Substitutions in a nanobody directed at a Cellulomonas anti-sigma factor antagonist

The binder, a nanobody, covers a helical surface of an anti-sigma factor antagonist from Cellulomonas, where nonpolar side chains lie among small polar residues and arginines. All structures and changes in binding are computed, not measured.

Target sequence: MPDVGGVGHTHPMDGRRGSQGRLDVHAEGPVLRVVLVGAVDLVVRERDAPALWRALEAPAVRDVEVDASGVTFLDSMGLSVLVRLARDAAERGVALRMAAVSPRVADLLEQTGVGDWMATLADAR

Starting nanobody sequence: QLQLVESGGGLVQAGGSMRLSCAASRNIDLFEVGWHRQAPGKQRELVAKIFGGVSDYADSVKGRFTISRDNTKNTVYLQMNSLKVEDTAVYYCAALSLLTGEEYWGQGTQVTVSS

In silico complex, binder last:
Amino acid sequence: MPDVGGVGHTHPMDGRRGSQGRLDVHAEGPVLRVVLVGAVDLVVRERDAPALWRALEAPAVRDVEVDASGVTFLDSMGLSVLVRLARDAAERGVALRMAAVSPRVADLLEQTGVGDWMATLADAR
Amino acid sequence: QLQLVESGGGLVQAGGSMRLSCAASRNIDLFEVGWHRQAPGKQRELVAKIFGGVSDYADSVKGRFTISRDNTKNTVYLQMNSLKVEDTAVYYCAALSLLTGEEYWGQGTQVTVSS
């Protein structure tokens, strides 16, 4: 089965492939650093994001900083991680910042309007 | 808790045009909304999808179909031009929550393209 990429990547994954991307979470006092690398898709959301949701629940967290500079591909399910993160952080009064983004992520955030939406939420200081 | 109601289907001659509407019961800003179709005896297939200002299409409809949204009406449209007999199908609206991953489906609307 040929491997295909792109916005809305899609679609049904053949069951023989795993994701080559990842999401890592690092707690540094009141700052939660979230690092996204590679192809960020449904597999990354299901495998890696649960640790993020748990980490965001900690009462000491005041800020979330996202480094997506290493992201080479992002589809709607990968984007949904950022959307949920932004909404959950705002509901908890936690500031969120996209500290670094790759050109592909920057383009997608602009084209979808998610970047502007997130900036509105994250600007609550 | 999202309801989707499709409308606009019917009978059309090949080469003709038709616009389908999908009315959502509430705000769909954080939903990816798409049109799927199922021809008799075939599997359901994605036709087009939209989230924010980003849309995507199946190869078979590129250049002929346009998906769009009207945020003030919580409605998504599928403009279908240059229709072919092979476009005959039941067309379903579906919405995927980017927050929860839940999918919601309408009941479908029949499109019949006659030669």

Numbering is sequential along each chain and follows no antibody scheme. Substitutions are made in the binder, and each design is compared with the parent sequence, the best up to that point.

Design 1. p.Leu98Asn replaces a CDR3 leucine that rests against target Ser80 and Val83. If tested, it should come out far behind the parent sequence. No reliable binding arrangement emerges, probably because a polar amide, although similar in size, cannot reproduce leucine's nonpolar packing.

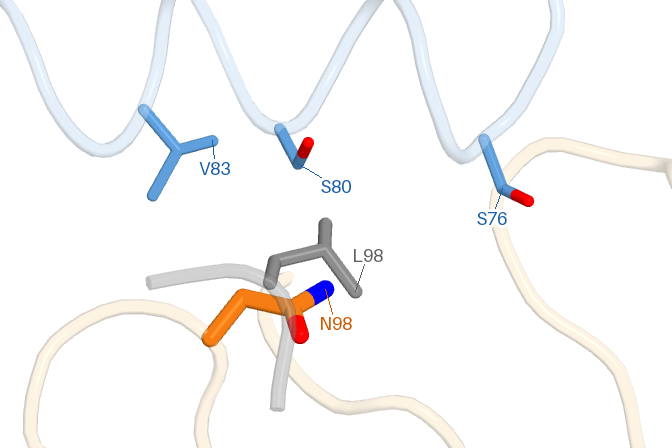
Binder p.Leu98Asn, with the old side chain gray, the new one orange, and target Ser76, Ser80 and Val83 blue. The close-ups each come from a single predicted structure, whose polar contacts are dashed; the discussion ignores those that don't recur across predictions.

Design 2. p.Phe51Arg exchanges the CDR2 ring that contacts target Leu79, Thr112 and Val114 for a positive side chain. The predicted outcome, against the parent sequence, is a large loss. The binder cannot be placed with confidence, suggesting that this largely nonpolar patch accommodates a charge poorly.

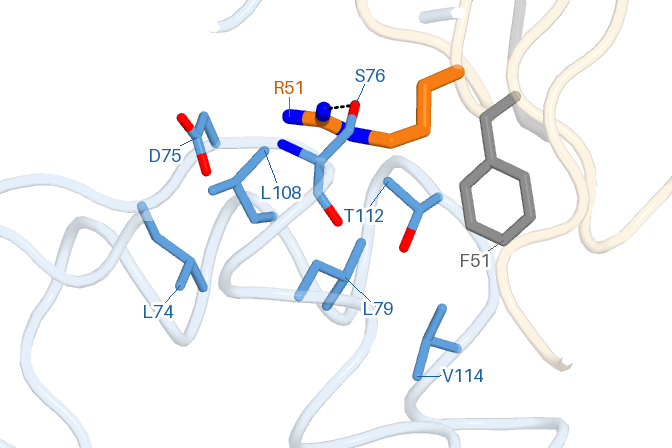
p.Phe51Arg near target Leu79, Thr112 and Val114.

Design 3. p.Glu32Tyr alters the CDR1 glutamate that hydrogen-bonds to target Ser76. Relative to the parent sequence, it is predicted to weaken the association greatly. The arrangement becomes uncertain; a bulky ring may not fit where the carboxylate meets the serine.

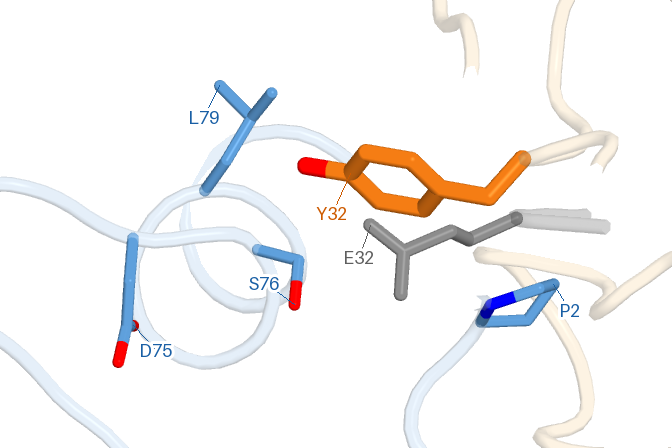
p.Glu32Tyr near target Asp75, Ser76 and Leu79.

Design 4. p.Phe51Tyr/p.Leu98Thr adds a hydroxyl to the ring facing target Leu79, Thr112 and Val114, and shortens the residue on target Ser80 and Val83. Next to the parent sequence, the variant is expected to bind far worse. No dependable complex results. Both nonpolar contacts gain polarity, but their effects cannot be separated.

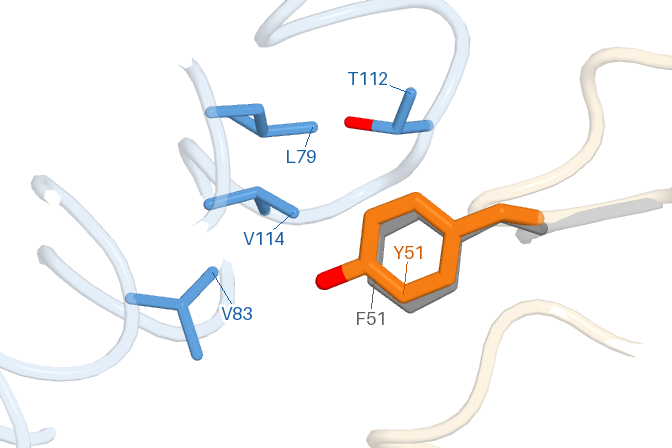
p.Phe51Tyr, laid onto the parent's pose, with target Leu79, Thr112 and Val114.

Design 5. p.Gly52Ile adds a branched side chain to a CDR2 glycine that only grazes target Thr112. In silico, affinity declines sharply relative to the parent sequence. The binder finds no convincing position, perhaps because the loop needs glycine's small size or backbone freedom.

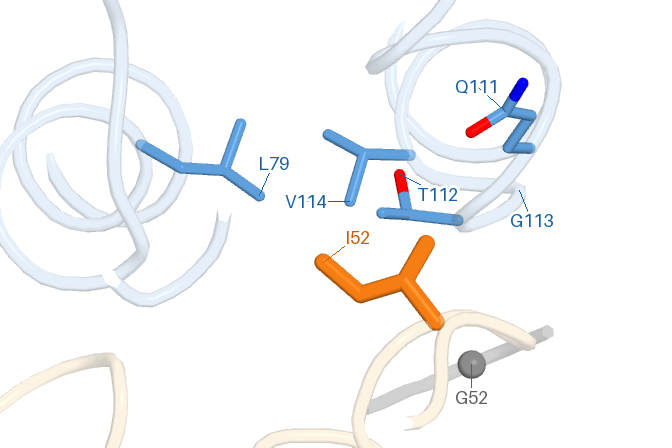
p.Gly52Ile, laid onto the parent's pose, with target Gln111, Thr112 and Gly113.

Design 6. p.Val54Ser changes a CDR2 valine lying against target Gln111 and Thr112. With serine introduced, predicted affinity falls. The binder shifts and the serine makes no lasting contact, so valine's methyl groups probably supply useful packing.

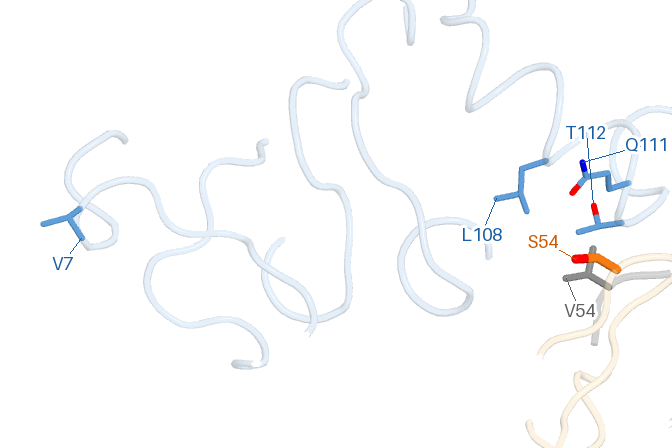
p.Val54Ser near target Leu108, Gln111 and Thr112.

Design 7. p.Gly101Ala adds a methyl group at a CDR3 position without stable target contact. If tested, it should come out ahead of the parent sequence. The binder shifts and the alanine brushes target Arg45. So light a contact hardly explains the gain, and a stiffer loop may contribute. The substitution is carried forward.

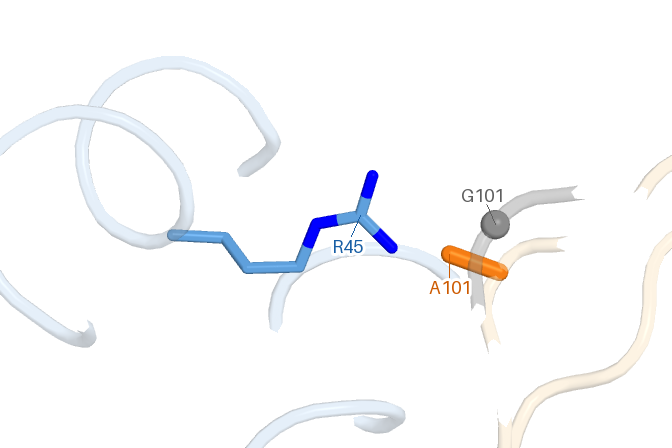
p.Gly101Ala near target Arg45.

Design 8. p.Leu30Glu/p.Phe51Gln replaces the CDR1 leucine on target Trp117 and the ring on target Leu79, Thr112 and Val114. Against the parent sequence, the computed outcome is a loss. The binder adopts a different pose in which neither new residue holds a contact. Lost nonpolar packing at either site could be responsible.

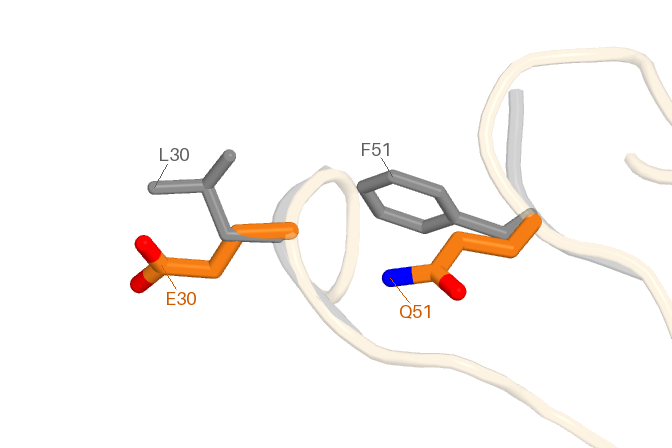
p.Leu30Glu/p.Phe51Gln, with the old binder laid onto the new pose and no target residue near enough to draw.

Design 9. p.Leu98Asn recurs in the Ala101 binder, where the leucine touches target Leu79, Ser80 and Val83. Relative to the parent sequence, it greatly weakens the modelled association. Again no reliable complex forms, consistent with a need for nonpolar packing here.

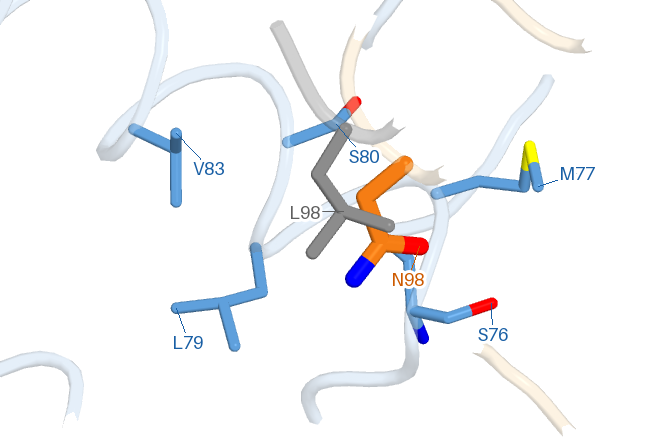
p.Leu98Asn near target Leu79, Ser80 and Val83.

Design 10. p.Leu99Val shortens a CDR3 residue contacting target Val83, Arg87 and Trp117. Next to the parent sequence, the variant is predicted to bind worse. In a shifted pose, valine meets target Arg84 and Arg87 and forms a backbone hydrogen bond to target Arg45. These contacts apparently do not compensate for its shorter reach.

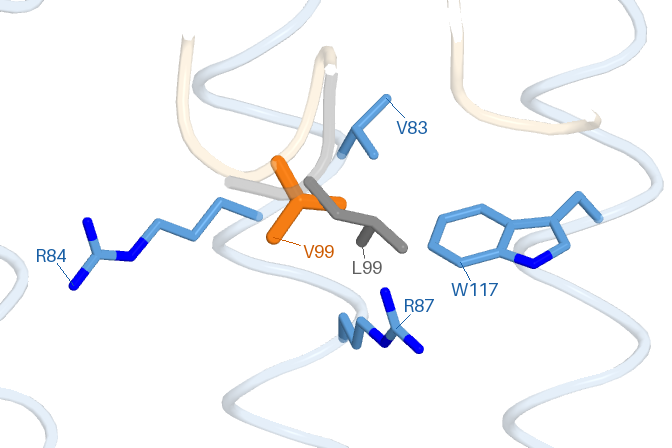
p.Leu99Val near target Val83, Arg84, Arg87 and Trp117.

Design 11. p.Gly52His puts a ring where glycine lightly touches target Gln111 and Thr112. In silico, affinity drops far below that of the parent sequence. Histidine settles against target Thr112 and the binder shifts, its Leu99 backbone bonding to target Arg45 and its Ala101 meeting target Met77. However, binder Gly53 loses its backbone hydrogen bond with target Gln111, and binder Leu98 leaves target Leu79. The added bulk seems to displace more valuable contacts than it creates.

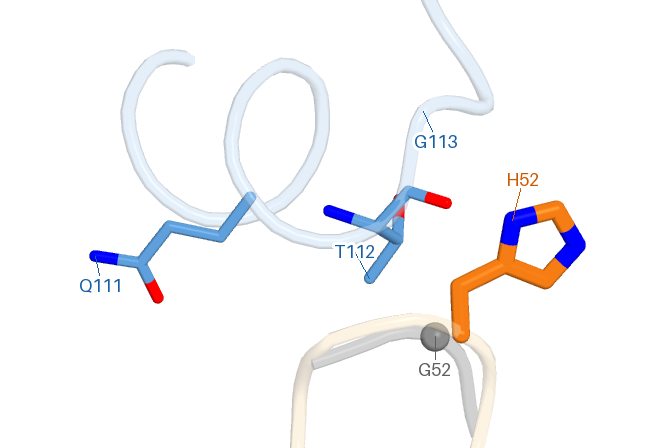
p.Gly52His near target Gln111, Thr112 and Gly113.

Design 12. p.Gly53Arg/p.Leu98His changes the glycine bonded to the backbone of target Gln111 and the leucine on target Leu79, Ser80 and Val83. With both introduced, predicted affinity falls steeply. No trustworthy pose remains. The asparagine results at position 98 cast suspicion on histidine, although neither substitution is isolated.

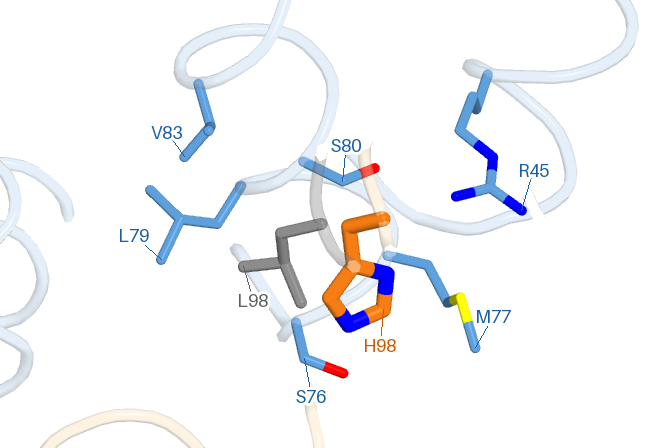
p.Leu98His near target Leu79, Ser80 and Val83.

Design 13. p.Leu99Glu places an acid where leucine contacts target Val83, Arg87 and Trp117. If tested, it should come out about level with the parent sequence. The binder shifts and glutamate forms a salt bridge with target Arg87, plausibly offsetting the lost packing. The parent sequence keeps leucine.

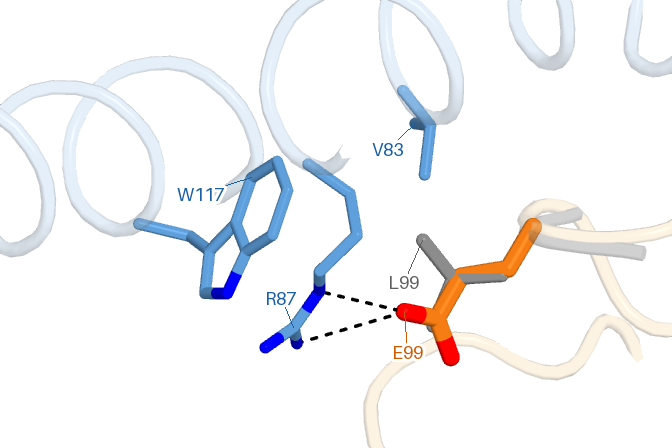
p.Leu99Glu near target Val83, Arg87 and Trp117.

Design 14. p.Phe51Leu trades the ring on target Leu79, Thr112 and Val114 for a smaller nonpolar group. The predicted outcome, compared with the parent sequence, is a gain. Leucine retains only the Thr112 contact, but the pose adjusts and binder Leu98 now also reaches target Ser76. Less bulk may let CDR3 seat more closely. The substitution is carried forward.

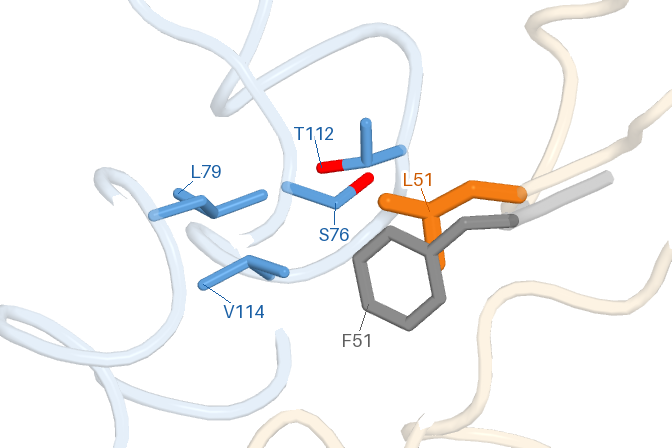
p.Phe51Leu near target Ser76, Leu79, Thr112 and Val114.

Design 15. p.Leu51Asn makes the residue against target Thr112 polar. Relative to the parent sequence, it is expected to weaken the association severely. Asparagine keeps that contact and hydrogen-bonds to target Ser76, but the binder moves and its Leu98 loses target Leu79 and Ser80. The new bond appears a poor exchange for that packing.

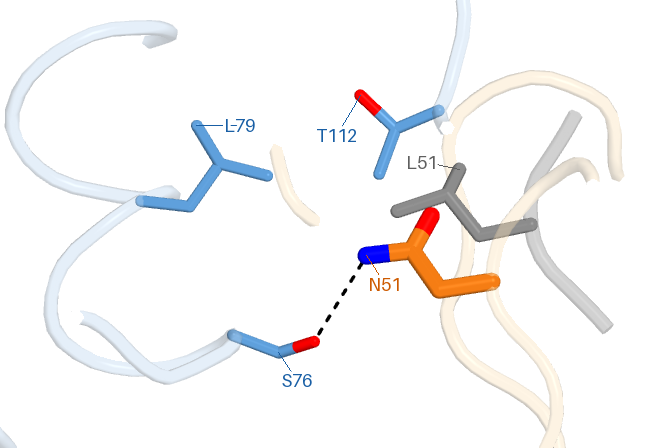
p.Leu51Asn near target Ser76, Leu79 and Thr112.

Design 16. p.Leu51Lys/p.Leu96Asp puts charges in place of leucines touching target Thr112 and Met77, respectively. Next to the parent sequence, the variant is predicted to bind far worse. Its placement is unresolved. Burying either charge could be costly, and the blame cannot be apportioned.

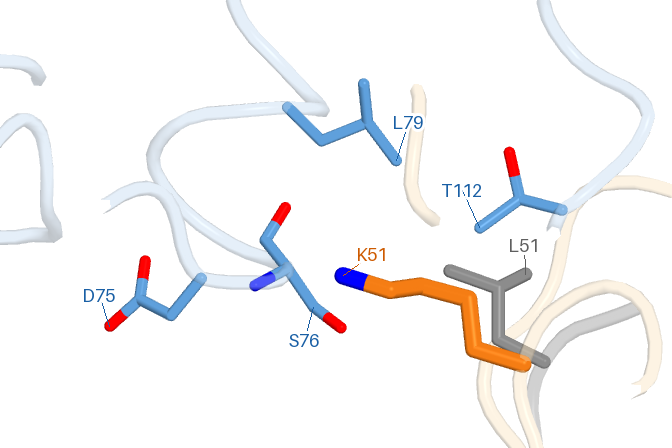
p.Leu51Lys, laid onto the parent's pose, with target Ser76, Leu79 and Thr112.

Design 17. p.Glu32Tyr/p.Leu99Tyr replaces the glutamate bonded to target Ser76 and the leucine on target Val83, Arg87 and Trp117. In silico, affinity declines sharply from that of the parent sequence. No credible complex emerges. The first substitution could suffice, as in design 3, leaving the effect of the second unknown.

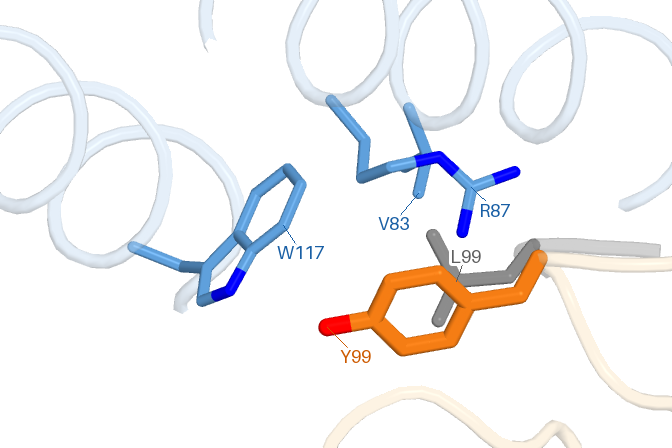
p.Leu99Tyr, laid onto the parent's pose, with target Val83, Arg87 and Trp117.

Design 18. p.Gly53Arg/p.Leu99Glu changes the glycine bonded to target Gln111 and the leucine on target Val83, Arg87 and Trp117. With both introduced, predicted affinity rises. In a shifted pose, arginine preserves the backbone bond and adds packing and another hydrogen bond to target Gln111. Glutamate lies against target Val83 and Arg87, forming a salt bridge with the latter. Glutamate alone is neutral in design 13, which hints at a role for arginine, but that parent differs, so the credit stays with the pair. Both are carried forward.

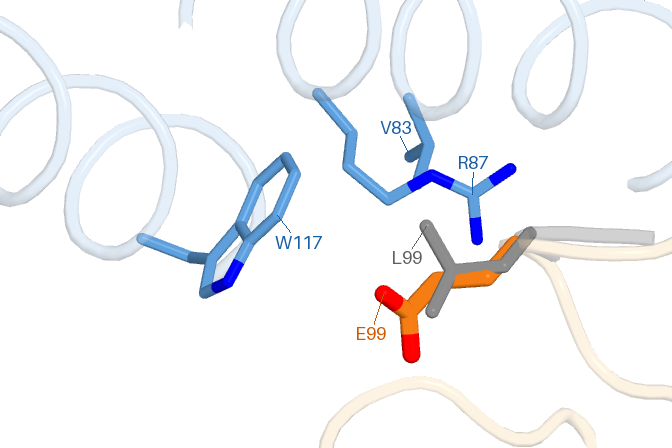
p.Leu99Glu with target Val83, Arg87 and Trp117.

Design 19. p.Glu99Asp shortens the acid that touches target Val83 and pairs with target Arg87. If tested, it should come out behind the parent sequence. The salt bridge survives a shift in pose, and binder Lys49 gains a hydrogen bond to the backbone of target Gly5, but aspartate does not reach target Val83. Side-chain length thus seems to matter even when charge is conserved.

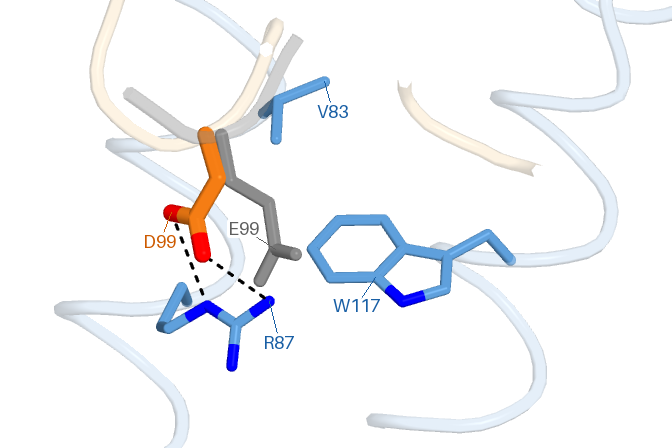
p.Glu99Asp near target Val83, Arg87 and Trp117.

The best overall is design 18, which carries p.Phe51Leu/p.Gly53Arg/p.Leu99Glu/p.Gly101Ala. It is predicted to bind far better than the starting nanobody, and its interface is modelled with confidence.

Final sequence: QLQLVESGGGLVQAGGSMRLSCAASRNIDLFEVGWHRQAPGKQRELVAKILGRVSDYADSVKGRFTISRDNTKNTVYLQMNSLKVEDTAVYYCAALSLETAEEYWGQGTQVTVSS

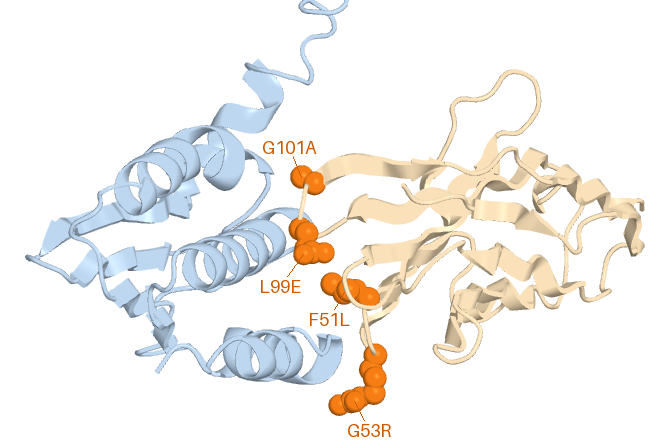
The final complex, with the target pale blue, the binder pale orange and side chains that differ from the start as orange spheres.

The predictions favor a nonpolar center, with binder Leu98 across target Ser76, Leu79, Ser80 and Val83, and a compact hydrophobic residue at binder position 51 against target Thr112. Binder Leu30 and Leu96 cover target Trp117 and Met77, respectively, though neither is varied alone. Around this center, they favor binder Glu32 bonded to target Ser76, binder Arg53 and Val54 against target Gln111, and alanine over glycine at binder position 101. Binder position 99 is best served by a side chain able to span target Val83 and Arg87, either leucine or glutamate. The predictions disfavor polar or charged residues at binder positions 51 and 98, bulk at 52, tyrosine at 32, serine at 54 and shorter side chains at 99.